Designing a minibinder for a Trueperella pyogenes metal-sensitive transcriptional regulator

Target: MTTARNYLQPPRTMDLATKLATRVESKPMTNEELRAEQRKALNRLKRARGQLNAVIDNFENGGQCVDVIHQLAAVTSALNKAGYTIVAAAMKNCVLSENPTTSPEELEKAFSSLA

Starting binder: MTEKEREKIRKKKAILKKNIAKARKAFSEFWSSPRTSESKKRFLKRFDKIQEKYDKMLDEVEAEQ

Predicted structure:
Amino acid sequence: MTTARNYLQPPRTMDLATKLATRVESKPMTNEELRAEQRKALNRLKRARGQLNAVIDNFENGGQCVDVIHQLAAVTSALNKAGYTIVAAAMKNCVLSENPTTSPEELEKAFSSLA
Amino acid sequence: MTEKEREKIRKKKAILKKNIAKARKAFSEFWSSPRTSESKKRFLKRFDKIQEKYDKMLDEVEAEQ
């Protein structure tokens, strides 16, 4: 229901609950959520980098092949998780952004390349 | 590692692939439908649930390898 007072401006008697609902609809929490997802992805990449360094050290020090391969499989899994985190964040950003820089088709292809 | 343990990991990887595909399908269906404030909210809520599931399974597969 639209009133003349509400057509171009909010009503002058608007209460606090209505102001909070309006701020929620502007989605300030969404940008903070996106930053959190990007930080999570970065941390997963850093962890995978550390795990890879350990694999390299073990390989250089003559570690047993089976142990090195087991460690490498863990790195691969960590990188996959980082990749899925990155693509998921990008997909949510694409949905929330009014002017996304990456097309939905590009994001689907990126997601498929990880699987 | 026993054959029973190998089969358990294989089944988890298959379920993981299904949940990842479900996330991709949810995104594709959203862009194929009229995009409104309500459809965006429904997509995000559904996508978060799917992401939570495959994130947990990714951790399980990583720990078992």

All structures here are computed rather than measured, and each change in binding reflects how a structure prediction model rates that mutant's interface.

We begin with the binder mutations F27→W + W31→R + L58→F. In the binder's first helix, F27 rests on the target's M91, V95, P104, L107 and E108, and W31 on its C94 and P104. In the second helix, L58 meets the target's K81 and Y84. Predicted binding is stronger, making this mutant the running best. The pose shifts: W27 adds the target's C94 and a hydrogen bond to its P104 backbone, R31 forms a salt bridge with its E108, and F58 covers its S77, A78 and K81. The larger ring at 27 plausibly helps, though no mutation is tested alone.

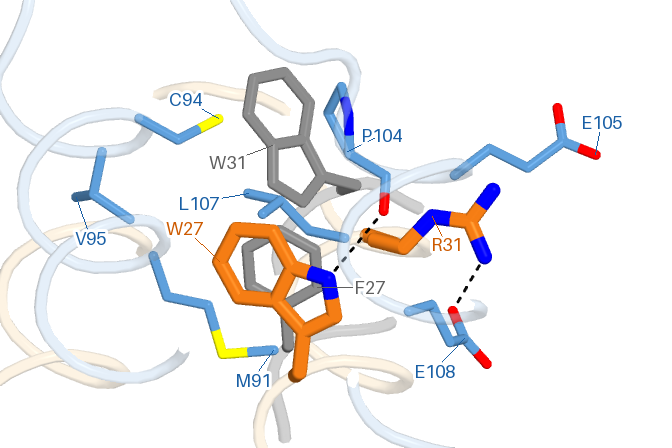
F27→W and W31→R near the target's M91, V95, P104 and E108, with old side chains gray, new ones orange and target residues blue. These views use one predicted model apiece and draw its polar contacts as dashes; only those that persist from model to model count as bonds in the text.

Next comes I20→P + K41→R + Y54→R. I20, in the first helix, touches the target's Y84 and F111. In the second, K41 grazes the target and Y54 lies against its K81 and Y84. Predicted binding is much weaker. P20 keeps its contacts, but proline tends to disrupt helices, and R54 sits near the target's R44, where like charges may repel.

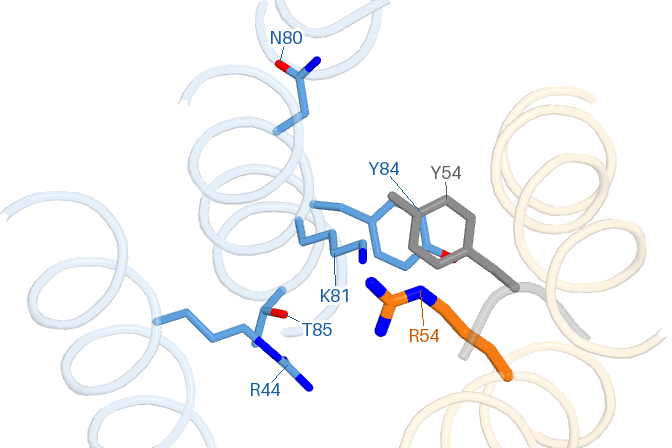
Y54→R beside the target's R44, K81 and Y84.

W27→F + R31→K + K40→I alters the ring hydrogen-bonded to the target's P104, the arginine paired with its E108, and a second-helix lysine touching its V95. The result is far weaker predicted binding. The pose moves, with K31 keeping the salt bridge and I40 the V95 contact. F27 loses the hydrogen bond and the target's C94 and L107, making the smaller ring a likely culprit.

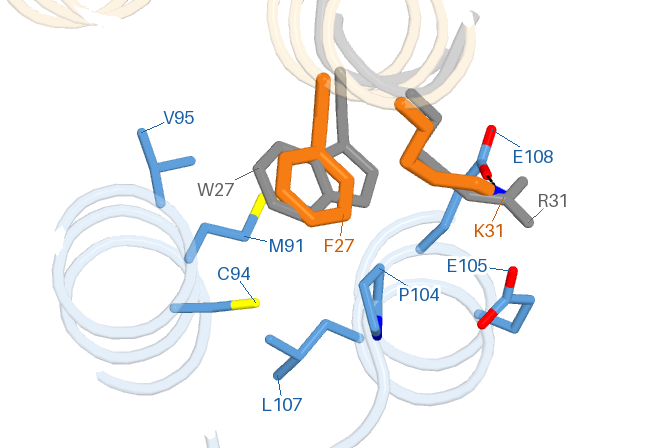
W27→F and R31→K near the target's C94, P104, L107 and E108.

In F30→E + D48→Y + Q65→W, the original F30 leans on the target's V95, D48 brushes its K92, and the terminal Q65 touches its A74. Predicted binding becomes much weaker. Y48 settles against the target's K92 and W65 spreads over its H70, A73 and A74, but E30 nearly lets go of V95. A charge probably suits that nonpolar spot poorly.

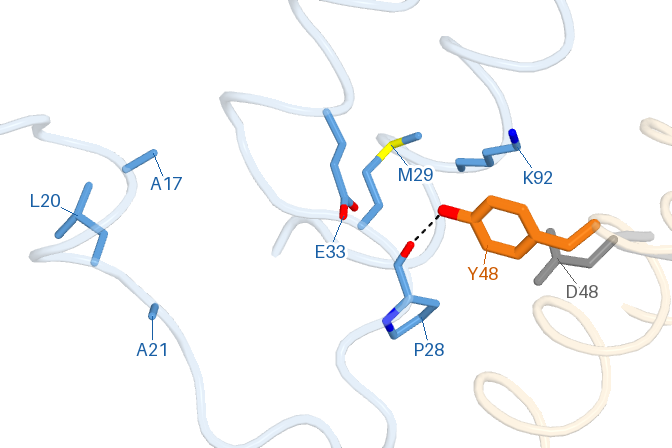
D48→Y with the target's L20, P28 and K92.

K41→M + D48→I + Y54→W changes three second-helix residues: two that hardly reach the target, and the tyrosine on its K81 and Y84. Binding is predicted to be weaker. M41 and I48 find the target's P28, and W54 its Y84 and F111. The accompanying shift may be the cost, since it breaks the salt bridge from binder D55 to target K81.

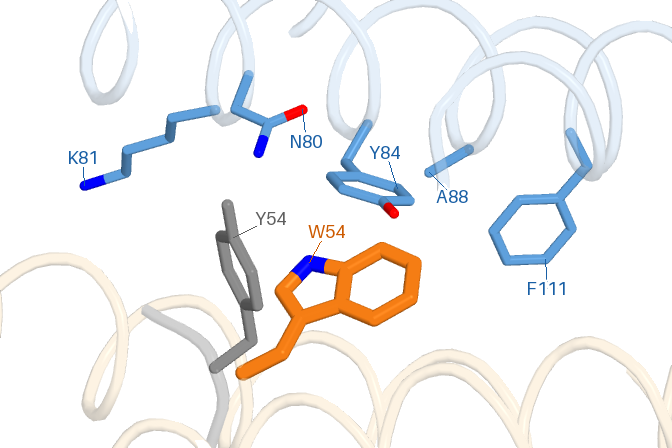
Y54→W near the target's K81, Y84 and F111.

I20→L + R31→N + K40→M replaces residues touching, respectively, the target's Y84 and F111, its P104, E105 and E108, and its V95. Predicted binding is essentially unchanged, and the running best stays. L20 and M40 preserve their contacts, while N31 touches only the target's P104. The salt bridge at 31 therefore seems dispensable, unless the other mutations compensate.

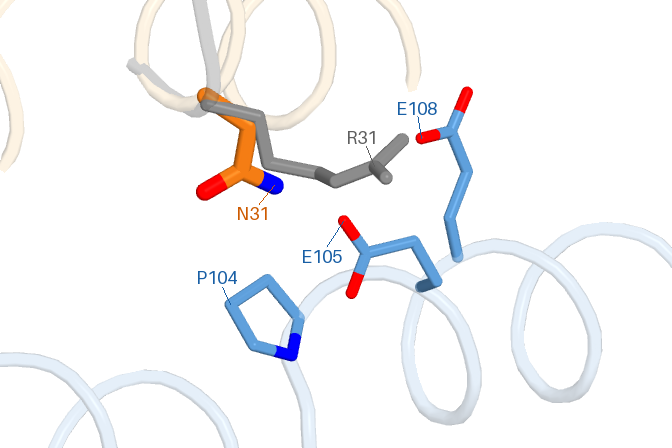
R31→N beside the target's P104, E105 and E108.

Now consider R24→M + F47→L + I50→D. First-helix R24 contacts the target's F111 and S112. In the second helix, F47 spans its Y84, A88, M91 and K92, while I50 skims Y84. This mutant has weaker predicted binding. The pose changes, leaving M24 with only the target's F111 and L47 with only M91, and D50 stays peripheral. Leucine probably cannot cover the surface that the ring did.

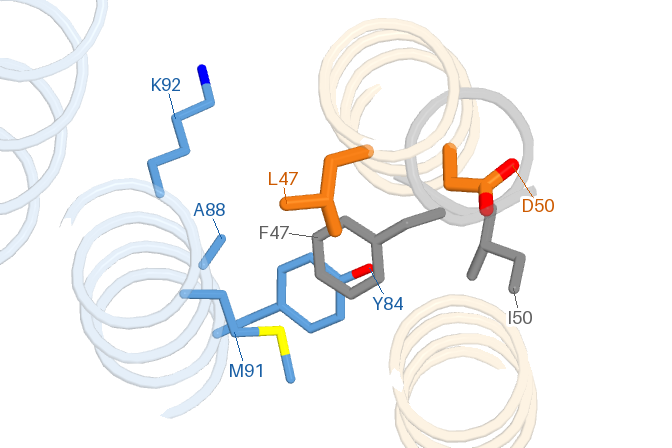
F47→L and I50→D near the target's Y84, A88, M91 and K92.

K13→H + W27→E + F43→H involves a first-helix lysine just reaching the target's A73 and S77, the tryptophan among its M91, V95 and L107, and a second-helix ring on V95. Predicted binding is far weaker. The model cannot place the binder reliably, so new contacts are unknown. Putting charged and polar groups against a hydrophobic patch is the likely problem.

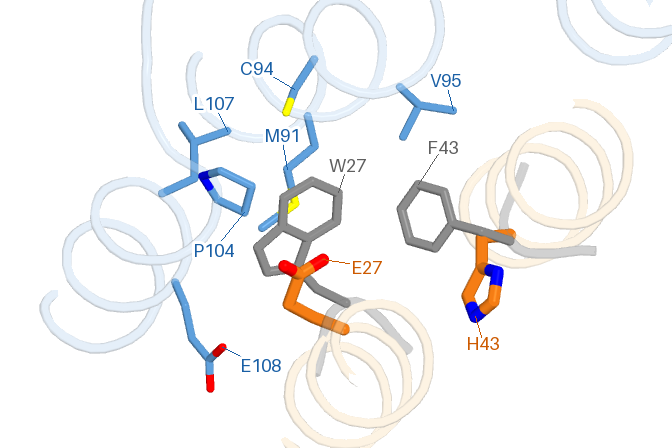
W27→E and F43→H laid onto the earlier design's pose, near the target's M91, V95 and L107.

With N19→Q + Q51→E, first-helix N19 starts without a steady partner, while the binder's second-helix Q51 touches the target's Y84 and hydrogen-bonds to its K92. Predicted binding comes out stronger, and both mutations join the running best. Q19 still has no steady contact, but E51 forms a salt bridge with the target's K92. That charge pairing is the likelier source of the gain.

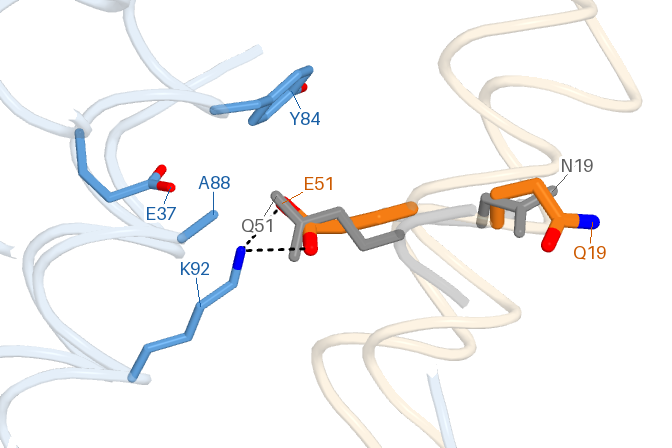
Q51→E and N19→Q, with the target's E37, Y84 and K92.

A26→L + S33→Q + K40→E changes two residues without steady target contacts, in the first helix and the following loop, plus the lysine on the target's V95. Stronger predicted binding makes this the running best. L26 and Q33 remain unengaged, and E40 still touches V95. The pose shifts, bringing binder L16 onto the target's N80 and K81, but the mutated residues' own contacts do not explain the gain.

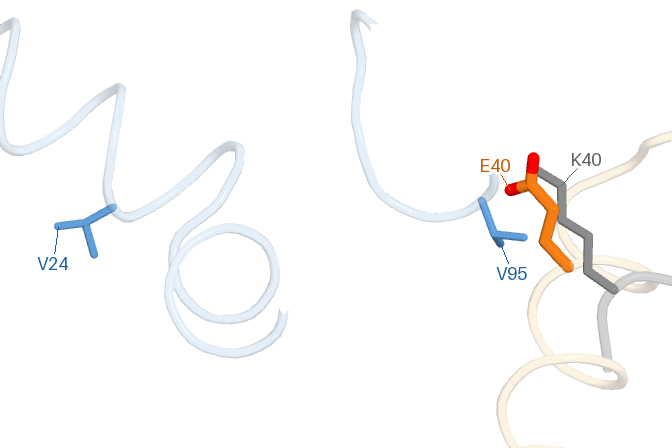
K40→E near the target's V24 and V95.

In K12→M + F30→W + E40→F, first-helix K12 grazes the target's S77, and both F30 and E40 touch its V95. Predicted binding is stronger, and all three mutations are carried forward. M12 remains marginal, W30 stays on V95, and F40 covers both V95 and the target's L96, which binder F43 now reaches too. Fuller aromatic cover of this hydrophobic pair probably helps.

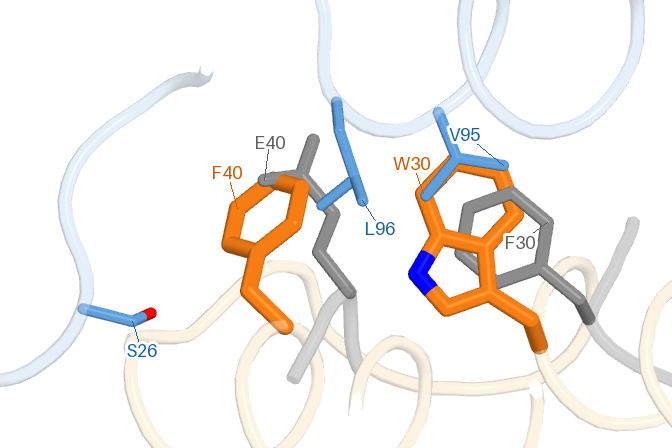
E40→F and F30→W by the target's V95 and L96.

A23→I + R24→L + R31→H lies wholly in the first helix. A23 meets the target's Y84 and F111, R24 now hydrogen-bonds to its F111 backbone, and R31 pairs with its E108. Here predicted binding is weaker. I23 adds the target's M91, L24 rests on E108 and F111, and H31 touches only P104. Since position 31 tolerated asparagine, the lost hydrogen bond at 24 or extra bulk at 23 seems the likelier cause.

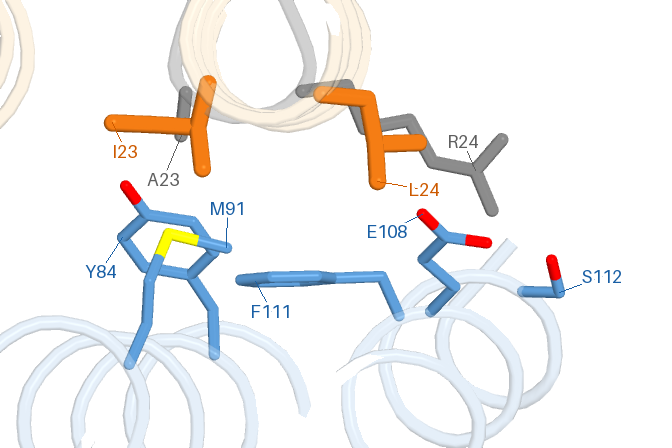
A23→I and R24→L near the target's Y84, M91, E108 and F111.

For L16→I + R24→I + E62→R, L16 begins on the target's N80, K81 and Y84, R24 on its F111 backbone, and second-helix E62 hydrogen-bonded to its Q51. Much weaker binding is predicted. I16 loses the target's Y84, and I24 cannot make the backbone bond. R62 keeps its hydrogen bond but sits near the target's positive R47. Any of these could contribute.

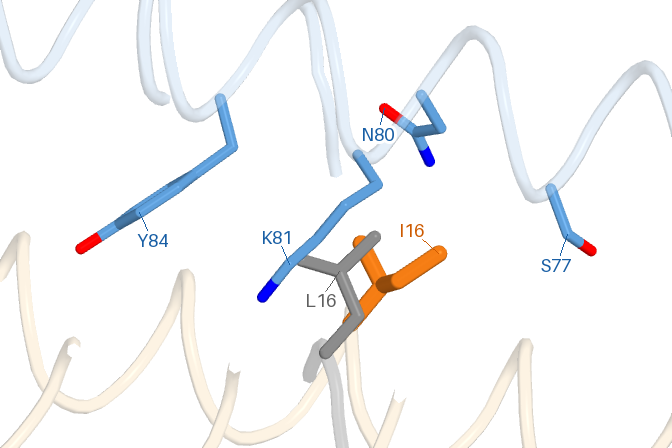
L16→I beside the target's N80, K81 and Y84.

F58→K + E62→L replaces the ring against the target's K81 and the glutamate bonded to its Q51. Predicted binding turns far weaker, and no dependable pose emerges. Lysine may be repelled by the target's K81 and R44, and a leucine side chain cannot hydrogen-bond.

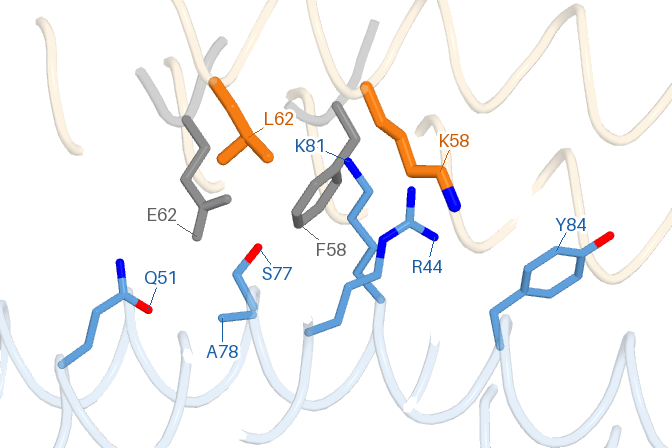
F58→K and E62→L near the target's R44, Q51 and K81.

Q19→E + R24→K makes two conservative swaps. In the running best, Q19 now hydrogen-bonds to the target's K81 and touches its Y84, while R24 holds its F111 backbone. Predicted binding is much weaker. E19 gains a salt bridge with K81, but K24 loses the backbone bond. Every mutant replacing R24 has lost ground, suggesting that arginine's reach and hydrogen-bonding geometry matter, although it is never changed alone.

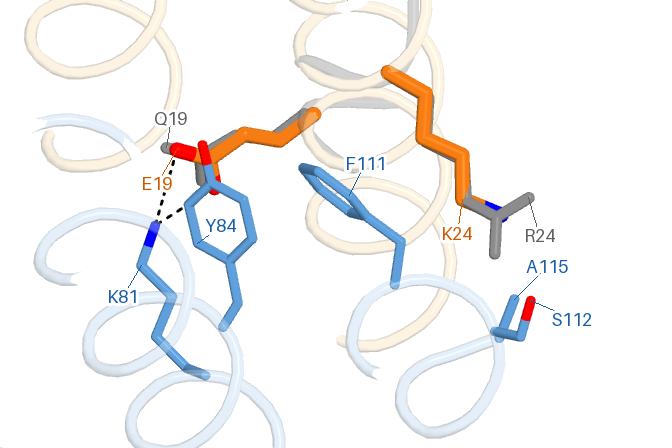
Q19→E and R24→K with the target's K81, Y84 and F111.

M1→G + Q19→M + K41→Q changes the terminal methionine on the target's H70, the glutamine bonded to its K81, and a lysine with no steady partner. The prediction is for far weaker binding. G1 loses its contact and Q41 makes none. M19 still touches the target's K81 and Y84 but forms no hydrogen bond, which may explain part of the loss.

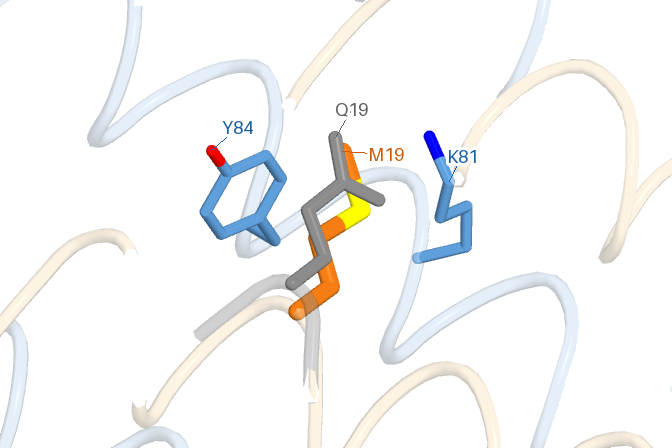
Q19→M beside the target's K81 and Y84.

The overall best is the design reached with K12→M + F30→W + E40→F. It has a confidently modelled interface and much stronger predicted binding than the start.

Its sequence is: MTEKEREKIRKMKAILKKQIAKARKLWSEWRSQPRTSESFKRFLKRFDKIEEKYDKMFDEVEAEQ

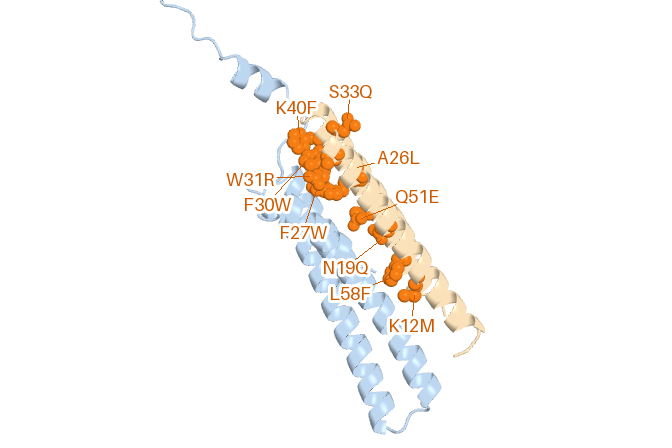
The whole final complex, with the target pale blue, the binder pale orange and side chains that differ from the start as orange spheres.

The predictions favor aromatic cover of the target's hydrophobic patch around M91, V95, L96 and L107. That means tryptophan at binder position 27, with rings at 30, 40, 43 and 47. They also favor nonpolar binder residues at 16, 20 and 23 around the target's Y84, and phenylalanine at 58 against its K81.

Among polar contacts, the predictions favor binder R24 for the target's F111 backbone and Q19 for its K81. Acidic residues at 48, 51, 55, 59 and 62 suit a face carrying the target's K40, R44, K81 and K92, while position 31 appears more forgiving. They disfavor smaller or charged replacements at 27, 30 and 47, polar ones at 43, proline within the first helix, and positive charge at 54, 58 or 62. Because the mutations came in groups, each of these preferences is an inference.